# A minibinder against acetyltransferase GCN5

A helical tyrosine stands out at this site on acetyltransferase GCN5 from Pseudomonadota, offering the starting minibinder both a packing surface and hydrogen bonds.

Target sequence: MNEIAIRSTGLDDVQAVAEFHVRSWRHTYRNLAPPHAYAILDVPYRRKMWTRKLSADDRTLIVLVAETAGRIVGMGAAGGSSKPEYGGRGAIRSLYVDSDFKRRGIGRLLLSRLAIHLTNAKYRGAALSVVRENAPAIAFYRSLNGRQIGEYVDSGPVWQSHNLVFAWDDLASLVG

Starting binder, 64 residues: REIVIPVEDEEAEEVIRRLRELQERLERLGRPKGRVAVHVVFVDEDDIVKIVTVPLPDFFGERS

In silico complex, binder last:
Amino acid sequence: MNEIAIRSTGLDDVQAVAEFHVRSWRHTYRNLAPPHAYAILDVPYRRKMWTRKLSADDRTLIVLVAETAGRIVGMGAAGGSSKPEYGGRGAIRSLYVDSDFKRRGIGRLLLSRLAIHLTNAKYRGAALSVVRENAPAIAFYRSLNGRQIGEYVDSGPVWQSHNLVFAWDDLASLVG
Amino acid sequence: REIVIPVEDEEAEEVIRRLRELQERLERLGRPKGRVAVHVVFVDEDDIVKIVTVPLPDFFGERS
Repeated sequence: MNEIAIRSTGLDDVQAVAEFHVRSWRHTYRNLAPPHAYAILDVPYRRKMWTRKLSADDRTLIVLVAETAGRIVGMGAAGGSSKPEYGGRGAIRSLYVDSDFKRRGIGRLLLSRLAIHLTNAKYRGAALSVVRENAPAIAFYRSLNGRQIGEYVDSGPVWQSHNLVFAWDDLASLVG
Repeated sequence: REIVIPVEDEEAEEVIRRLRELQERLERLGRPKGRVAVHVVFVDEDDIVKIVTVPLPDFFGERS
């Protein structure tokens, strides 16, 4: 088994991050997202997004990758959020692990490092949103003592998603 | 007819607003309602897909 390394990312990583993000999102949301999203949320879209985010002067943002043998096998981001549902907690975003590398502790390692960042940025807790139908992710968050603190439905005449909000109010519990 | 417009999160509000202004303008001109569905597709900061659909009167084709 190759060793897994967690590191932060910069502009030189944007292409690789975008490629991993698209692949992971399409796999995770297979049958859980509207058909238009799969074609439109592509590598050019995510490359533009990550280029903008990583060139911005946003000190709350961190984007991590998990690598093995020069290949990205996981990612996660964290930063501030204005979502009322998060109650002023820091946000965990874009957390994905390659399906071939699950159950190796990579998600836990990514979350631990994101929690360290949020602690250093002076957040007292973390929150994230997950589509209700994403049972594997929900089970994972619960296994790390994430608590559902709310839910919301994104409204729209054609597409709606029912999202659960999970939170941790003891960030040290994620650092372990 | 369906038109899909991918936008960035920070552009979404303005794009949607301008589409709704266009909707209103075309309706005032008496064009048939609801012939074109414009889907504005984006992800928010938490990677949650948003689709806002603005129905427009037909403005590409001849009057029906």

The structures and all changes in binding described here come from prediction, not experiment. Each round alters the incumbent, meaning the best design so far, and is judged against it.

## Strand 1 and the acidic turn

Round 1 makes P6V in strand 1, and predicted binding is sharply reduced. The proline rests against target I40 and the tyrosine, Y45, while the variant has no reliable placement. The ring may supply both a close fit and a backbone constraint that valine lacks.

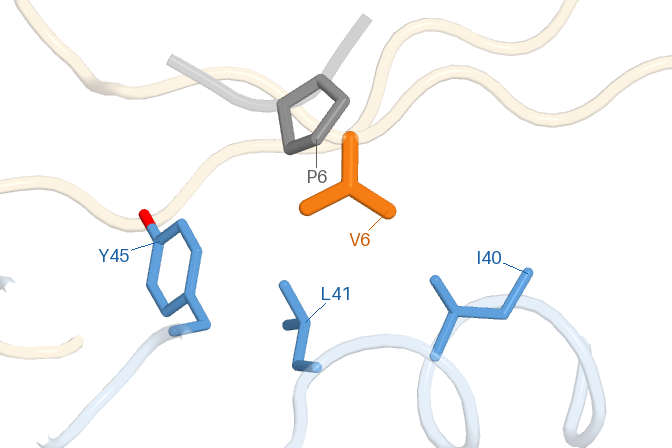
P6V beside target I40, L41 and Y45, with the old side chain gray, the new one orange and target residues blue. Only one of the repeated predictions is pictured each time, with dashes for its possible hydrogen bonds; some don't hold up in repeat predictions, and the text doesn't count them.

In round 2, E45W gives a much poorer predicted binder. This glutamate, in the turn between strands 2 and 3, hydrogen-bonds to target S81 and lies against R93. The variant's pose is uncertain, but a bulky indole plausibly suits this polar spot badly.

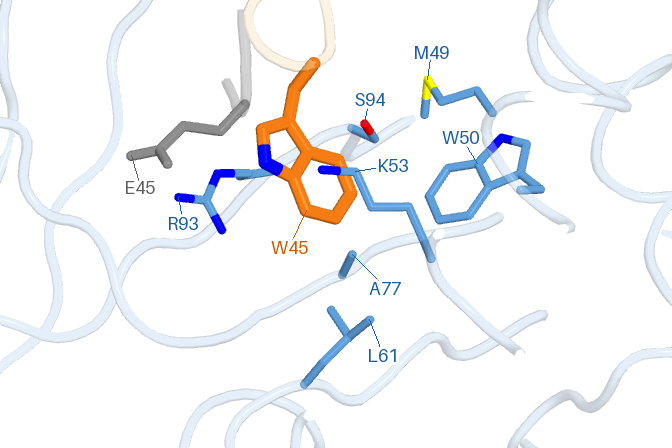
E45W with target W50, K53, R93 and S94.

Round 3 tries I48T in strand 3, and the modelled interface deteriorates greatly. Isoleucine packs against target S129 and N163. No dependable pose emerges with threonine, which may offer too little nonpolar surface.

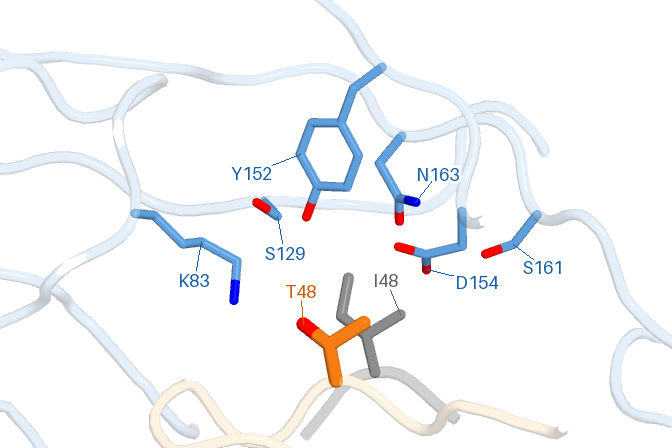
I48T near target S129, Y152 and N163.

With E45D in round 4, predicted binding is again greatly reduced. Aspartate keeps the charge, yet the complex cannot be placed with confidence. Its shorter reach may cost the hydrogen bond to target S81.

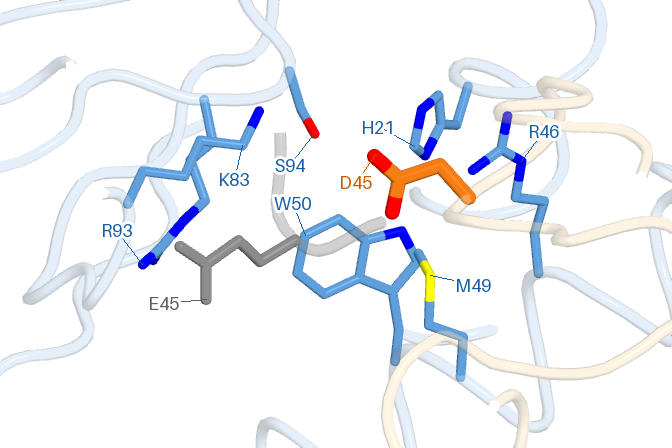
E45D overlaid on the incumbent's pose, near target K83, R93 and S94.

## Helix 1, its preceding loop and strand 2

Round 5 puts E11F in helix 1 and yields a poorer predicted binder. The glutamate only grazes target K48 and the variant's placement is unclear, so the contacts explain little. Losing a negative charge near a lysine could matter.

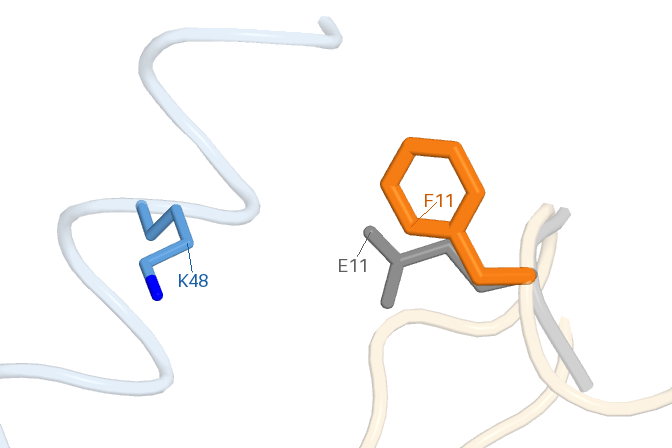
E11F next to target K48.

Round 6 combines E8L, V43F and I48F, leaving predicted binding essentially unchanged. In the loop, binder L8 gives up salt bridges to target K48 and R52 and packs along Y45, K48, M49 and R52. Binder F43 adds contact with target W25, A37 and I40, and binder F48 with target V131 and W159. Elsewhere, binder E11 takes over the salt bridges, but strand 1 loses contact with target H36. Gains and losses may cancel, and the starting design stays.

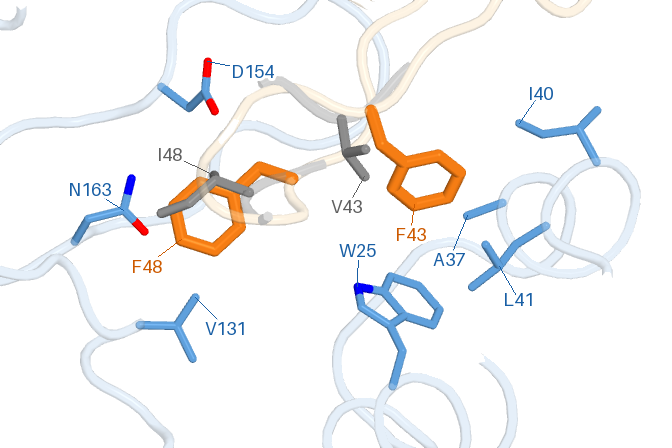
V43F and I48F among target W25, A37, I40, V131 and N163.

Round 7 tests V43W alone, and the modelled interface deteriorates severely. The strand 2 valine sits against target L41 and Y45, whereas tryptophan yields no trustworthy pose. Since phenylalanine fits here in round 6, the larger indole may exceed the available room.

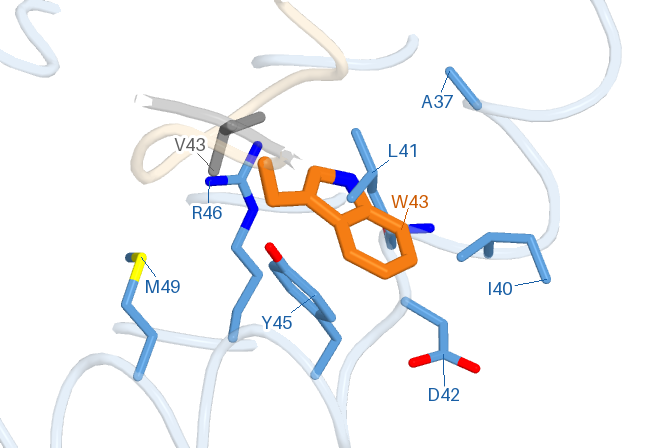
V43W overlaid on the incumbent's pose, beside target L41, Y45 and R46.

E11R, H39F and D46G together make a far poorer predicted binder in round 8, with no settled pose. In the incumbent, binder H39 on strand 2 touches target H36 and V158, while binder D46 in the turn pairs with target K83 and R93 and hydrogen-bonds to Y86. Glycine removes that carboxylate and arginine brings positive charge near target K48, but no single substitution can be blamed.

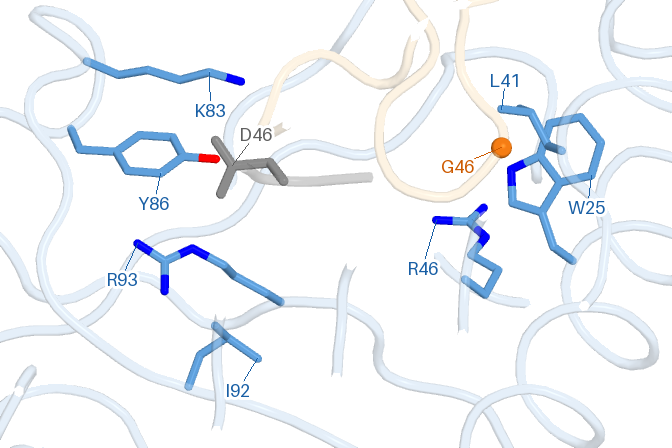
D46G overlaid on the incumbent's pose, near target K83, Y86 and R93.

Round 9 makes V7M in the loop, and predicted binding is reduced. Binder V7 meets target Y45 through a backbone hydrogen bond, which methionine could in principle keep. With the variant's pose unresolved, the contacts do not explain the loss.

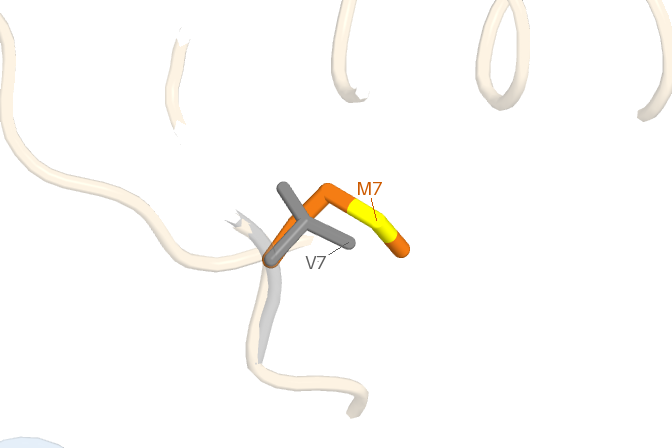
V7M, with no target residue close enough to be drawn.

## Strand 3 and the neighbouring strands

Round 10 makes V49L in strand 3, and predicted binding is greatly improved. Leucine keeps valine's packing against target W25 and A37 and also reaches W159, where a backbone hydrogen bond forms. The longer side chain probably fills this aromatic patch better. Binder I51 gains contact with target V158 and binder T53 shifts to target P157, although binder E2 and H39 let go of target H36. This variant becomes the incumbent.

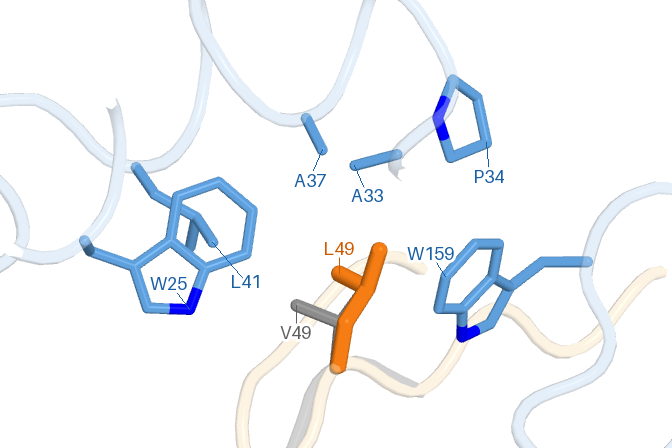
V49L among target W25, A37 and W159.

Round 11 tries D47Y on the same strand, and the modelled interface deteriorates sharply. The aspartate hydrogen-bonds to target H21 and Y96 and forms a salt bridge with target R46. Tyrosine, large and neutral, is unlikely to sustain that network, and no reliable pose results.

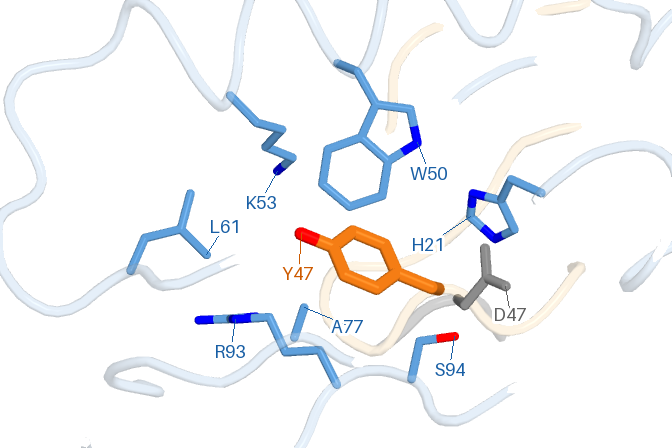
D47Y with target H21, W50, R93 and S94.

V4W in strand 1 gives a better predicted binder in round 12. Tryptophan retains valine's contacts with target H36 and I40 and extends to P34, so its broad ring probably covers more of this surface. Binder V41 also takes over from V43 against target L41. V4W is carried forward with V49L.

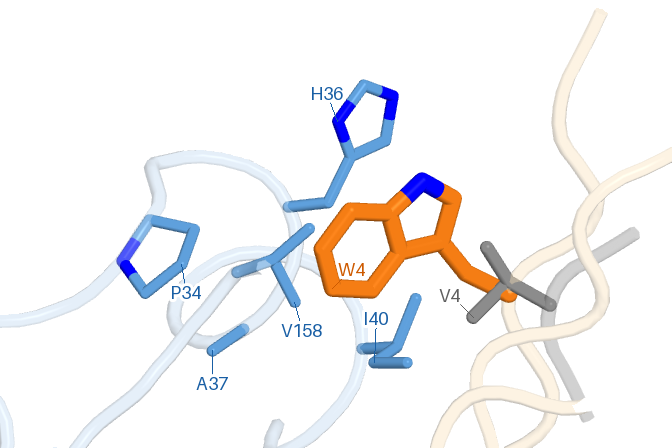
V4W beside target P34, H36 and I40.

Round 13 makes F42Y in strand 2, and predicted binding is about the same. Phenylalanine only brushes target Y45, and tyrosine skims L41 and Y45, so the added hydroxyl appears to find little to do. The substitution is not kept.

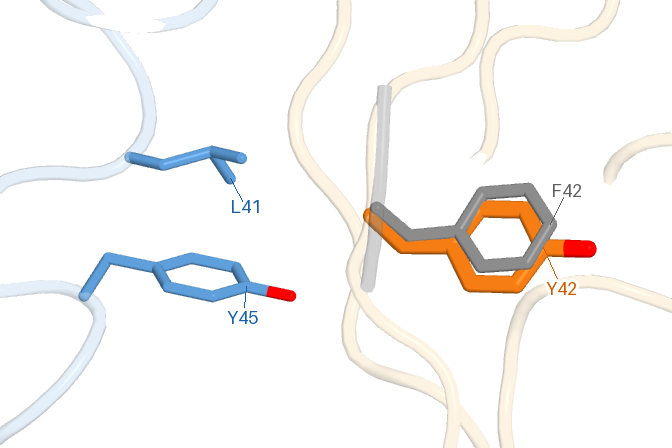
F42Y near target L41 and Y45.

## The acidic turn and the loop before helix 1

In round 14, D46L leaves predicted binding much reduced. Leucine can make neither the aspartate's salt bridge to target K83 nor its hydrogen bond to Y86. The variant's placement is uncertain, but the result suggests that these polar contacts matter.

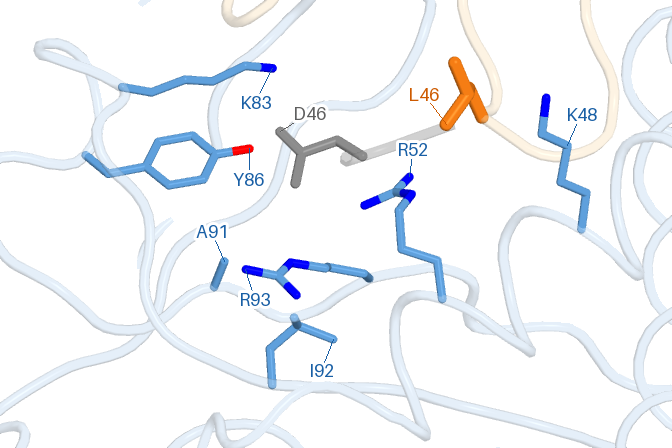
D46L overlaid on the incumbent's pose, beside target K83, Y86 and R93.

Round 15 joins D47N, I48H and L49V in strand 3, producing a far poorer predicted binder. Binder N47 hydrogen-bonds to target S94 in place of H21 and Y96 and lacks the salt bridge to R46. Binder H48 keeps target S129 but loses N163, and binder V49 loses target Y29, A33 and A37 while touching L41. Lost charge and thinner packing may both contribute, but their shares cannot be separated.

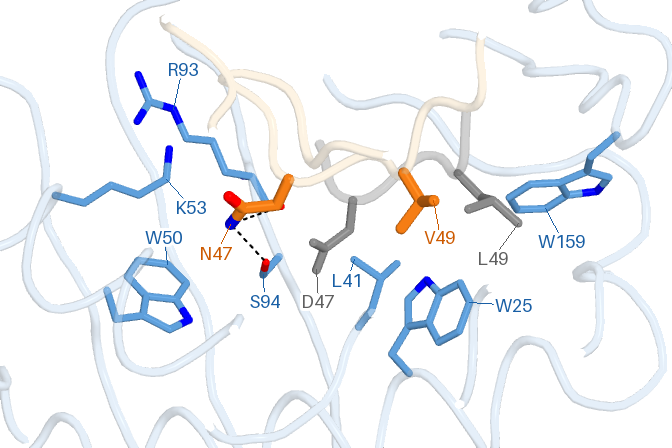
D47N and L49V with target W25, L41, S94 and W159.

Round 16 brings E8L, V15T and F42W, and the modelled interface improves. Binder L8 again trades its salt bridges for packing along target Y45, K48, M49 and R52, while binder E11 pairs with target K48 and R52. Binder T15 in helix 1, like the valine before it, makes no lasting target contact, and binder W42 only grazes target L41 and Y45. The leucine is a tempting explanation, but it is never tested alone and also appears in the neutral round 6. All three substitutions enter the incumbent.

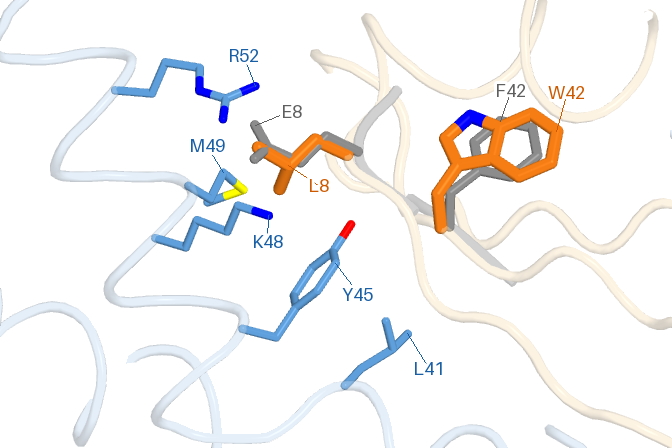
E8L and F42W with target L41, Y45, K48, M49 and R52.

Round 17 combines L8P, E45D and I51T, and predicted binding is reduced. Binder P8 scarcely reaches the target helix that leucine covers. In strand 3, binder T51 has only glancing contacts where isoleucine packs against target P34, V158 and W159. Binder D45 swaps a salt bridge with target R93 for one with K53. Lost hydrophobic packing is a likely cause, though the effects are entangled, and the incumbent stands.

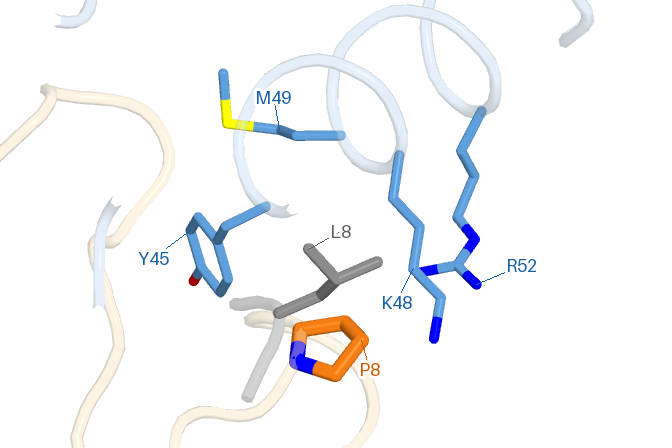
L8P beside target Y45, K48, M49 and R52.

## The whole interface

The best design comes from round 16. It carries V4W, E8L, V15T, F42W and V49L, has a confidently modelled interface, and is a far better predicted binder than the start.

Final sequence: REIWIPVLDEEAEETIRRLRELQERLERLGRPKGRVAVHVVWVDEDDILKIVTVPLPDFFGERS

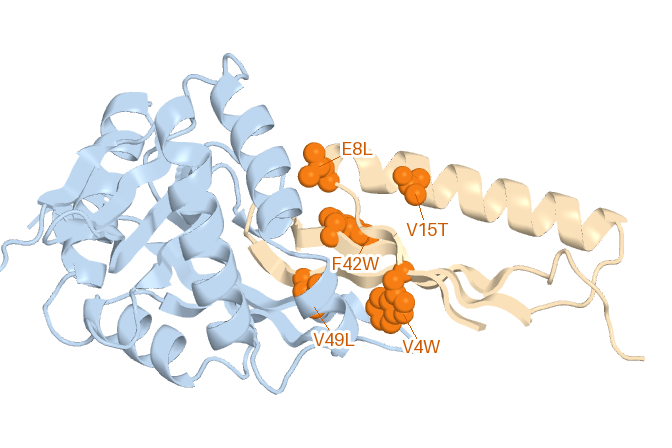
The final complex, with the target pale blue, the binder pale orange and side chains that differ from the start as orange spheres.

The predictions favor hydrophobic packing around an acidic turn. The clearest gains are leucine at binder position 49, against target W25, Y29 and W159, and tryptophan at position 4, over target P34, H36 and I40. Binder P6 and V43 beside target Y45 are worth keeping, as is a sizeable nonpolar residue at position 48. Binder L8 and I51 also look useful, though the evidence comes only from combined substitutions.

The favored acids are binder E45 facing target R93, binder D46 facing target K83 and Y86, binder D47 facing target H21, R46 and Y96, and binder E11 near target K48 and R52. The predictions argue against replacing these with aromatic or aliphatic side chains, or even shortening E45 to aspartate. They also disfavor valine at binder position 6, methionine at 7, tryptophan at 43 and threonine at 48.